# Side Chains at the Interface of a Minibinder and a PemK/MazF Family Toxin

The target is a bacterial type II toxin-antitoxin system toxin of the PemK/MazF family.

Target sequence: MPIPKRGEIWLADLGFAAKTRPVLILNTPFSDSDYALYTVVPHTTSTRNSAFMVTLSVTGLKPGSFNIQGLTAVSPTVFIRKLGKLQPNQMELIEISVKKMAWVPVIFCVIRNSI

Starting minibinder sequence: DLLAGPEAYIRFRAEVQRVIEDPGDRRRFFRILALLAERLTEREKRELVRALRAARGRGDPEQRRVAARLFRRAGIPREDARFVLRKSEEMANQ

Co-folded model of the target and the binder:
Amino acid sequence: MPIPKRGEIWLADLGFAAKTRPVLILNTPFSDSDYALYTVVPHTTSTRNSAFMVTLSVTGLKPGSFNIQGLTAVSPTVFIRKLGKLQPNQMELIEISVKKMAWVPVIFCVIRNSI
Amino acid sequence: DLLAGPEAYIRFRAEVQRVIEDPGDRRRFFRILALLAERLTEREKRELVRALRAARGRGDPEQRRVAARLFRRAGIPREDARFVLRKSEEMANQ
Repeated sequence: MPIPKRGEIWLADLGFAAKTRPVLILNTPFSDSDYALYTVVPHTTSTRNSAFMVTLSVTGLKPGSFNIQGLTAVSPTVFIRKLGKLQPNQMELIEISVKKMAWVPVIFCVIRNSI
Repeated sequence: DLLAGPEAYIRFRAEVQRVIEDPGDRRRFFRILALLAERLTEREKRELVRALRAARGRGDPEQRRVAARLFRRAGIPREDARFVLRKSEEMANQ
């Protein structure tokens, strides 16, 4: 099975039931270890007007958005098949939204220390 | 640098799910933090972090006022700001 790469879209089993959906590969693990985790962004057809819902037109996907707030780490065992790959300009839009969301844990750590 | 990577966000979300059992409270908590992340400029986010650090403990009351203004700037009512601070303390104590 090919190794999932950054910018690729894969069908993945993210739940206990048939919660199978497209995911965008955001980061690959540093090593080839079997226990390494992939950072992924789920795709949804339930789009909201938000800086953290990135709407993209991708060949082979239903109209929808990448839910940046839903980014998560998964074992490589969840990946079923490759569906496609984002263009570089599409990936850039994802990265902008990820950078905005990256402030959440920083703000939280500071809030904890202020109390 | 003040920016955290996607891995830090994932660890943070897992901690929220572990500590905040009520799904409604989890949604409210994330919505408020997302408003801060979305609505504040990069400069304002740095100012907020600086003000909260300076307000630590019995710190500078002026810096507490700066933090309160930035919460309002992001459209966060006073009750929601208090909610976020309380839940953040609960997570720090496990």

The structures and binding effects described here are all computed, not measured, and experiments might show something different.

## Helix 1 and the facing side of helix 3

The first variant carried a single substitution in helix 1 of the binder, Tyr9 to Arg. In the starting design, the side chain of Tyr9 hydrogen-bonded to the backbone of the target's Gln69, and its ring packed against the target's Leu71, Met101, Val104 and Pro105. The substitution was predicted to impair binding severely, so the starting design remained the running best. The model could no longer place the binder with any confidence, which leaves no new contacts to interpret. A likely reason is that arginine put a positive charge where an aromatic ring had rested among mostly nonpolar target side chains.

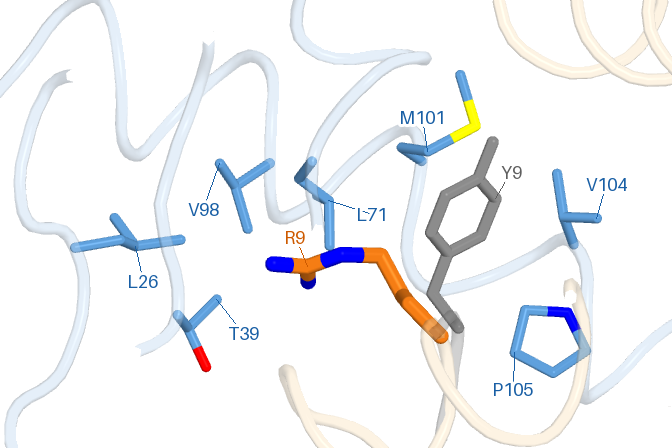
Tyr9 to Arg, laid onto the earlier design's pose, with target residues including Leu71, Met101, Val104 and Pro105; the old side chain is gray, the new one orange and the target's residues blue. Each close-up shows one of several predicted models, with close polar atoms joined by dashes; a bond that most other predictions lack is treated as absent in the text.

The next variant moved to helix 3 of the binder, with Val49 to Ile. Val49 had packed against the target's Val110. Predicted binding was essentially unchanged, and the substitution was not carried forward. Ile49 kept the contact with Val110 and added one with the target's Trp103, while the binder's Leu3 lost its own contact with that tryptophan. Valine and isoleucine are both nonpolar and differ little in size, which probably explains why the exchange made so little difference.

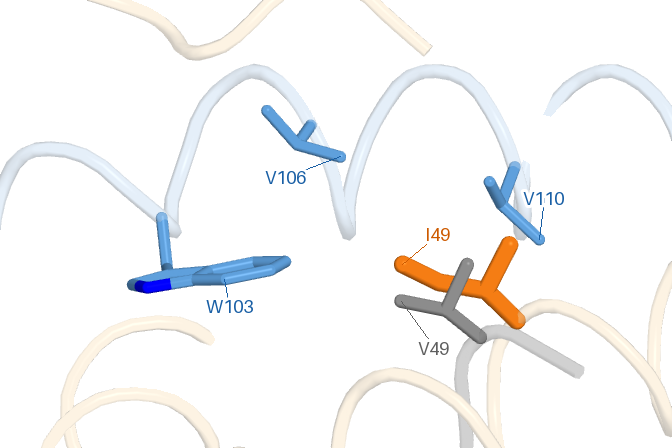
Val49 to Ile, with the target's Trp103, Val106 and Val110.

The third variant combined two substitutions in helix 1, Glu7 to Arg and Phe12 to Tyr. Glu7 had no steady contact with the target. Phe12 packed against the target's Val104, Pro105 and Phe108. Together the two changes made the design a far stronger binder by prediction, and it became the running best, with Arg7 and Tyr12 in place. Tyr12 touched the same target residues as Phe12 had, and Arg7 still had no steady partner. Elsewhere, the binder's Ala8 gained a contact with Pro105, Leu33 with Phe108 and Leu48 with Ile107, while Leu3 lost Trp103 and Val49 lost Val110. These contacts do not show how the gain divides between the two substitutions.

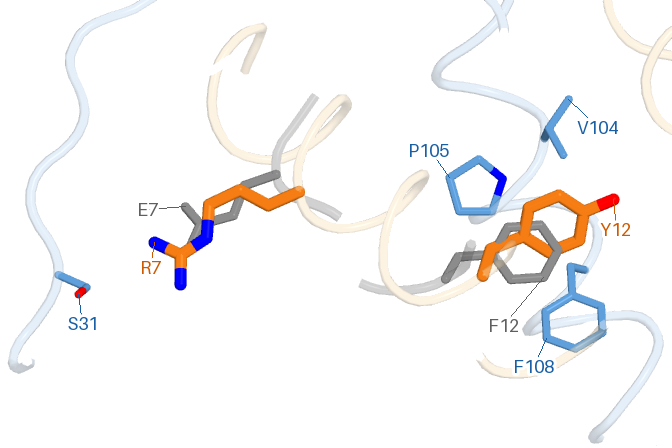
Phe12 to Tyr and Glu7 to Arg, with the target's Ser31, Val104, Pro105 and Phe108.

## Helices 2, 4 and 3

Attention then shifted to helix 2 of the binder, where the substitution was Ala37 to Phe. Ala37 made only slight contact with the target's Phe52, Lys100 and Val104. The variant ranked far worse, and the running best stayed as it was. No reliable placement of the binder came out of the prediction. Phenylalanine is much larger than alanine, so crowding at a spot that had held a very small side chain is the probable cause.

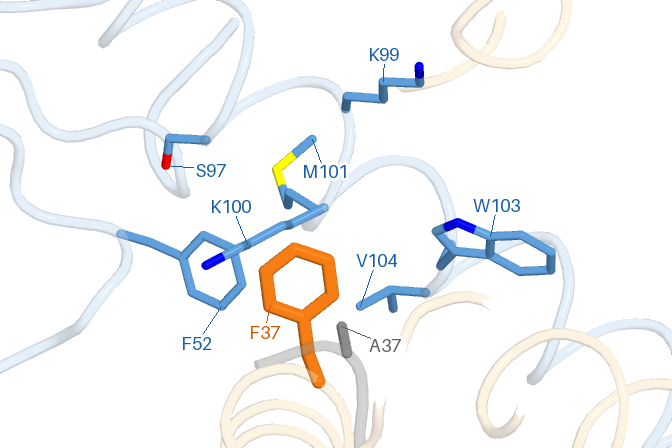
Ala37 to Phe, laid onto the earlier design's pose, with target residues including Phe52, Lys100, Trp103 and Val104.

In helix 4, the substitution was Phe71 to Met. Phe71 had only grazed the target's Ile111. Even so, the modelled interface deteriorated greatly, and Phe71 was retained. Met71 had no steady contact, and the whole binder settled into a shifted pose. The binder's Tyr9 lost Gln69 and Met101, and its Ala8 lost Pro105. In exchange, Leu2 reached Pro105 and Pro6 reached Leu37, but the binder's Arg18 came close to the target's Arg112, which has the same charge. The direct contacts of residue 71 are too slight to explain the result; the losses around Tyr9 may account for part of it.

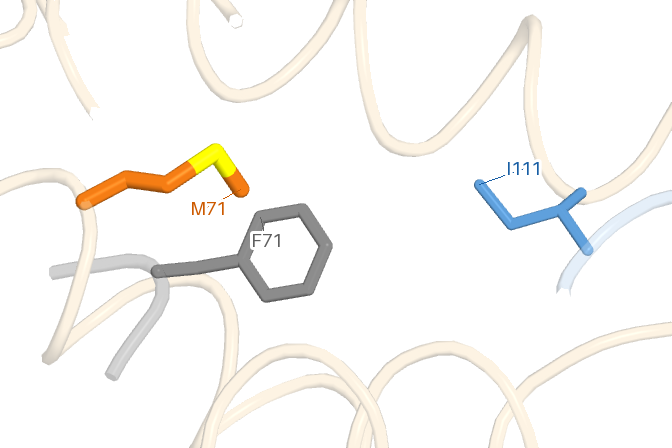
Phe71 to Met, with the target's Ile111.

Back in helix 3, Lys45 was changed to Asn. Lys45 had packed against the target's Trp103. This variant was expected to be a much weaker binder, and the running best kept its lysine. Once more the model offered no dependable pose, so the fate of the Trp103 contact cannot be read. Asparagine is both shorter than lysine and uncharged, and either difference could have weakened the pairing with the tryptophan.

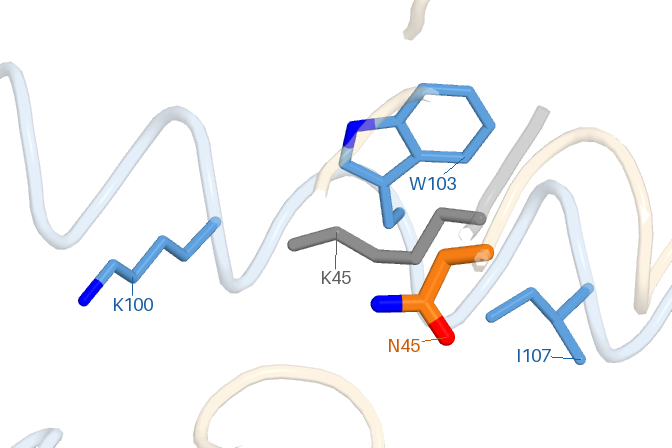
Lys45 to Asn, laid onto the earlier design's pose, with the target's Lys100, Trp103 and Ile107.

## Helix 1 and the far end of helix 3

The following variant returned to helix 1 with Ile10 to His. Ile10 had packed against the target's Leu71, Thr72 and Ala73. Predicted binding was weaker, and isoleucine stayed in the running best. His10 formed a hydrogen bond with the target's Thr39 and packed against Thr39, Thr72 and Ala73, but it gave up Leu71; the binder's Tyr9 also lost Gln69. The new hydrogen bond apparently did not repay the loss of a fully nonpolar side chain beside Leu71.

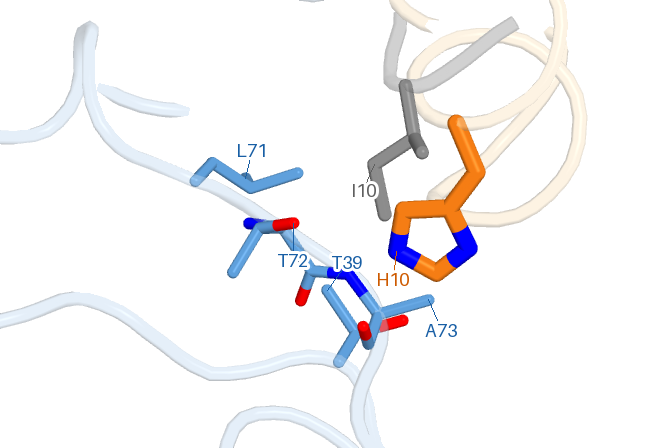
Ile10 to His, with the target's Thr39, Leu71, Thr72 and Ala73.

Two substitutions came together next: Ala8 to Phe in helix 1 and Ala55 to His in helix 3. Ala8 had packed against the target's Pro105, and Ala55 had just brushed Ser114. The pair was predicted to impair binding severely, and neither change was kept. Phe8 made only marginal contact with Pro105 and Cys109, and His55 had no steady contact. Around them, the binder's Tyr9 lost Pro105, Glu38 lost Phe52 and Arg46 lost Trp103. The bulk of Phe8 may have disturbed its neighbors, but the two substitutions were never separated, so the blame cannot be assigned.

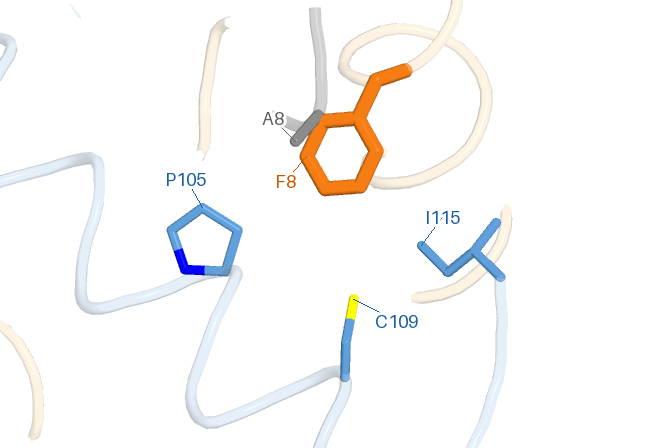
Ala8 to Phe, with the target's Pro105, Cys109 and Ile115.

Another pair followed, Arg7 to Gln in helix 1 and Arg53 to Thr in helix 3. Arg7 had no steady target contact, while Arg53 packed against the target's Val110. The variant ranked about level with the running best, which was left unchanged. Gln7 formed a hydrogen bond with the target's Thr39, and Thr53 barely reached Val110. A small gain at one site could have balanced a small loss at the other, or neither site may matter much; the contacts cannot tell these apart.

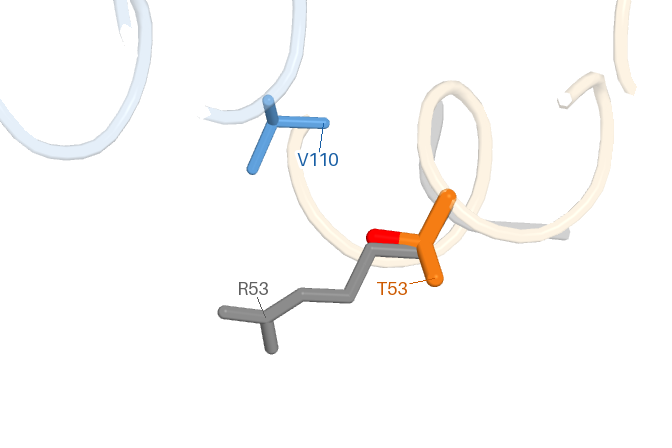
Arg53 to Thr, with the target's Val110.

## Helix 2 against Val104 and Phe108

In helix 2, the substitution was Leu33 to Ala. Leu33 had packed against the target's Val104 and Phe108. Binding was predicted to be far weaker, and leucine was retained. Ala33 still touched Val104 but no longer Phe108. The binder's Leu36 moved from Ile107 to Phe108, Val49 picked up Ile107, Ala8 lost Pro105 and Leu52 lost Val110, while Arg18 drew near the target's like-charged Arg112. Alanine is probably too small to fill the space that leucine had occupied beside Phe108.

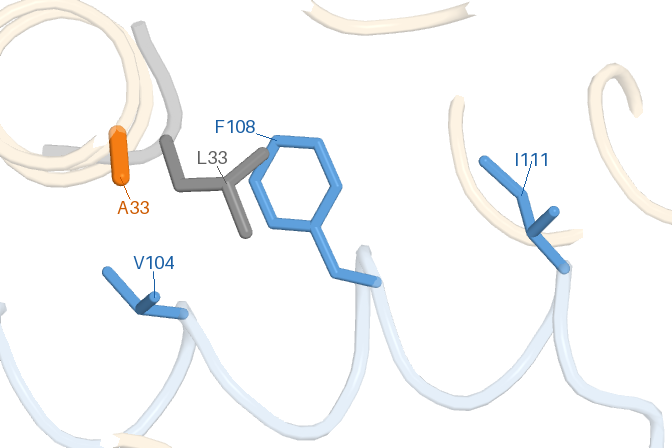
Leu33 to Ala, with the target's Val104, Phe108 and Ile111.

## The start of helix 1 and the Tyr12 site

Near the start of helix 1, Pro6 was changed to Ala. Pro6 had packed against the target's Thr39 and Leu71. The modelled interface improved plainly, and this variant became the running best, now carrying Ala6, Arg7 and Tyr12. Ala6 kept Leu71 but gave up Thr39. The binder's Leu2 gained a contact with the target's Glu95, and Ile10 lost Ala73. This modest exchange of contacts does not clearly explain the improvement.

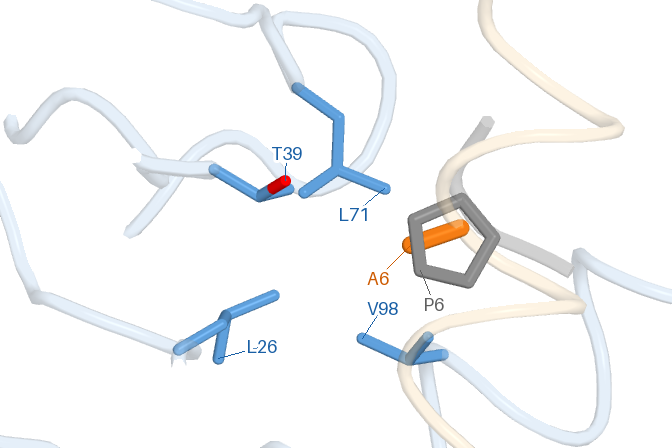
Pro6 to Ala, with the target's Leu26, Thr39, Leu71 and Val98.

The next substitution was Tyr12 to Phe, which restored the starting residue at that position alone. Tyr12 had packed against the target's Val104, Pro105 and Phe108. The variant ranked worse, and tyrosine stayed. Phe12 touched the same three residues, so the contacts do not reveal what was lost. The two side chains differ only by tyrosine's hydroxyl group, which therefore seems to help here. The result also suggests that Tyr12 contributed to the earlier gain made alongside Arg7, though it does not settle Arg7's share.

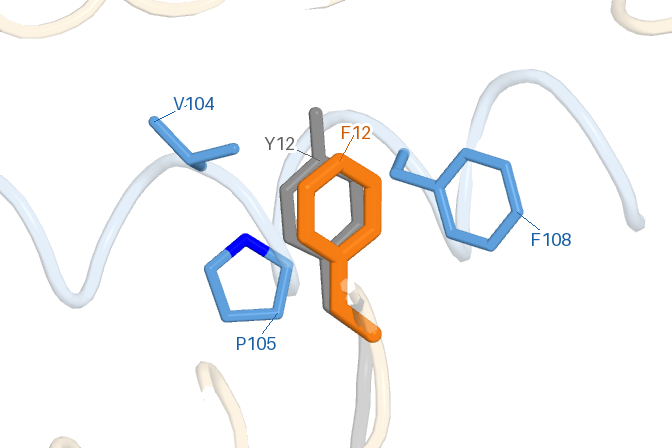
Tyr12 to Phe, with the target's Val104, Pro105 and Phe108.

## Helix 5 near Arg112, and helix 2 near Phe52

In helix 5, the substitution was Ala92 to Leu. Ala92 had only light contact with the target's Arg112. The variant was expected to be a weaker binder, and alanine was kept. Leu92 packed more firmly against Arg112, so the loss did not come from a missing contact. Leucine offers a charged arginine no partner of opposite charge, and its extra bulk may have carried a cost that the contacts do not show.

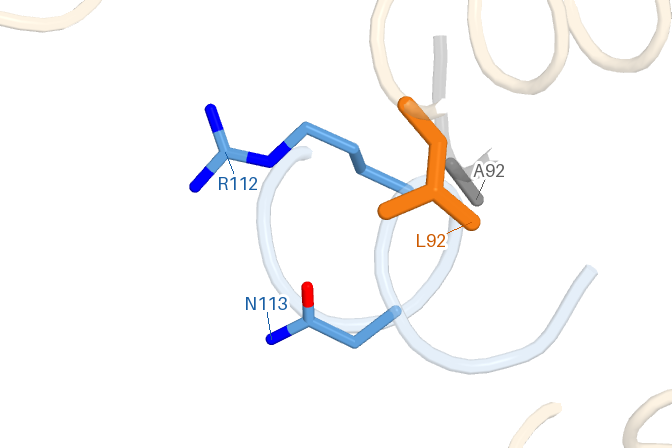
Ala92 to Leu, with the target's Arg112 and Asn113.

Helix 2 came up again with Glu38 to Ile. Glu38 had packed against the target's Ala51 and Phe52. Predicted binding hardly moved, and the running best kept its glutamate. Ile38 packed against the same two residues, while the binder's Val16 lost its contact with Phe108. The site seems to accept either a charged or a nonpolar side chain, perhaps because both are large enough to cover Ala51 and Phe52.

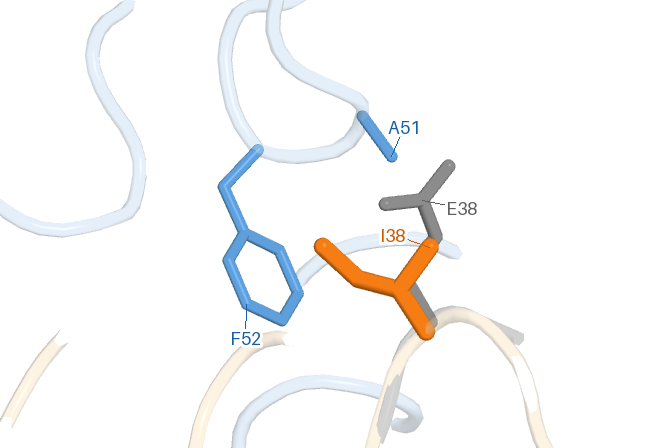
Glu38 to Ile, with the target's Ala51 and Phe52.

## Tyr9 and Arg13 on helix 1

Position 9 was then changed from Tyr to Leu. In the running best, Tyr9 packed against the target's Gln69, Met101, Val104 and Pro105. The substitution was predicted to impair binding, and tyrosine remained. Leu9 held Met101 and Pro105 and added Leu71 and Ala102, but released Gln69 and Val104. The binder's Phe30 took up contacts with Gln69, Met101 and Val104, while Leu48 lost Ile107. Leucine is nonpolar but lacks tyrosine's aromatic ring and hydroxyl, and it appears to be only a partial substitute.

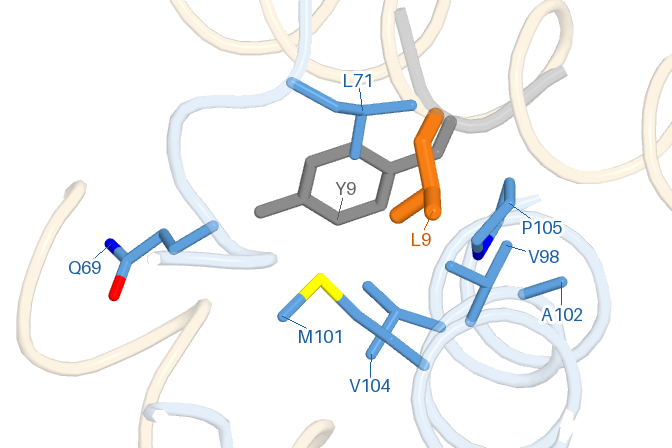
Tyr9 to Leu, with target residues including Gln69, Met101, Val104 and Pro105.

One turn further along the helix, Arg13 was changed to Phe. The side chain of Arg13 had hydrogen-bonded to the backbone of the target's Gln69 and Leu71. Predicted binding was far weaker, and arginine was retained. The binder's position could not be modelled with confidence. Phenylalanine's side chain cannot form such hydrogen bonds, which is the likeliest reason for the drop.

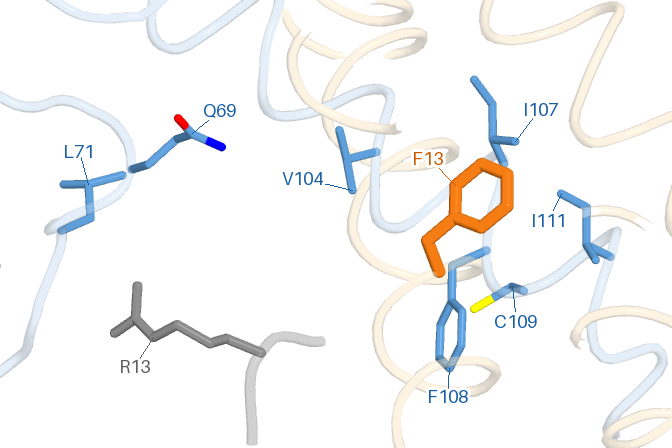
Arg13 to Phe, laid onto the earlier design's pose, with target residues including Gln69, Leu71, Val104 and Phe108.

A further variant placed a negative charge at position 9, with Tyr9 to Glu. The tyrosine's partners were again the target's Gln69, Met101, Val104 and Pro105. The modelled interface deteriorated badly, and the substitution was rejected. Glu9 kept only Met101. The binder's Arg13 lost its hydrogen bond to the backbone of Leu71, and Val16 lost Phe108. A charged side chain probably suits this largely nonpolar surface poorly, in keeping with the result for arginine at the same position.

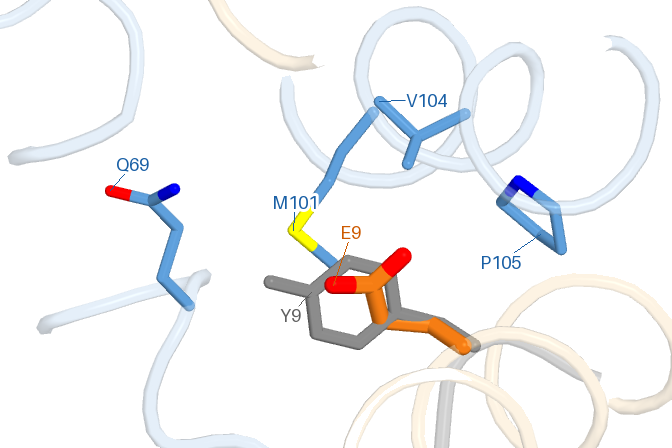
Tyr9 to Glu, with the target's Gln69, Met101, Val104 and Pro105.

## The best design as a whole

The overall best design was the one with Ala6, Arg7 and Tyr12. It was predicted to bind far more strongly than the starting design, and its interface was modelled with confidence.

Final minibinder sequence: DLLAGARAYIRYRAEVQRVIEDPGDRRRFFRILALLAERLTEREKRELVRALRAARGRGDPEQRRVAARLFRRAGIPREDARFVLRKSEEMANQ

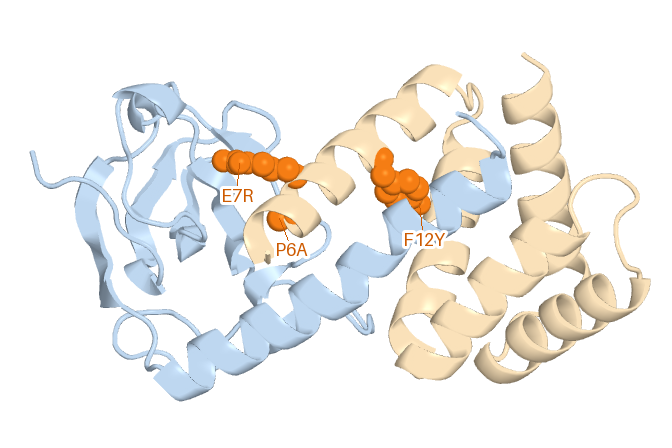
The whole final complex, with the target in pale blue, the binder in pale orange and the side chains that differ from the start as orange spheres.

## What this target wants from a binder

The predictions favor a binder whose helix 1 lies along the target's Gln69 to Ala73 stretch and its Met101 to Phe108 helix. Position 9 calls for tyrosine: leucine was a weaker stand-in, and either charge was far worse. Position 12 also favors tyrosine, which ranked above phenylalanine although both touched the same residues. Position 13 needs a side chain that can hydrogen-bond to the target's backbone at Gln69 and Leu71, as arginine does. Position 10 favors nonpolar isoleucine over histidine, and position 6 favors alanine over proline, for reasons the contacts leave open.

On helix 2, position 33 wants a side chain as large as leucine to reach Phe108, whereas position 37 should stay small. On helix 3, lysine at position 45 suits Trp103 better than asparagine does. Phe71 is worth keeping despite its slight contact with the target, and Ala92 is preferred to leucine. Positions 38 and 49 are more forgiving, at least toward the single replacements tried there.

Some lessons remain tentative. Phenylalanine at position 8 and histidine at 55 were harmful together, so neither can be blamed alone. Arginine at position 7 arrived with Tyr12, and its later exchange for glutamine was tied to a change at position 53, so its own value is unknown.

Overall, the predictions advise against charge at position 9, added bulk at position 37, and trading away Arg13's hydrogen bonds for a nonpolar ring. They also show that a new contact is not always a gain: His10 and Leu92 each strengthened a local interaction, yet both variants ranked worse.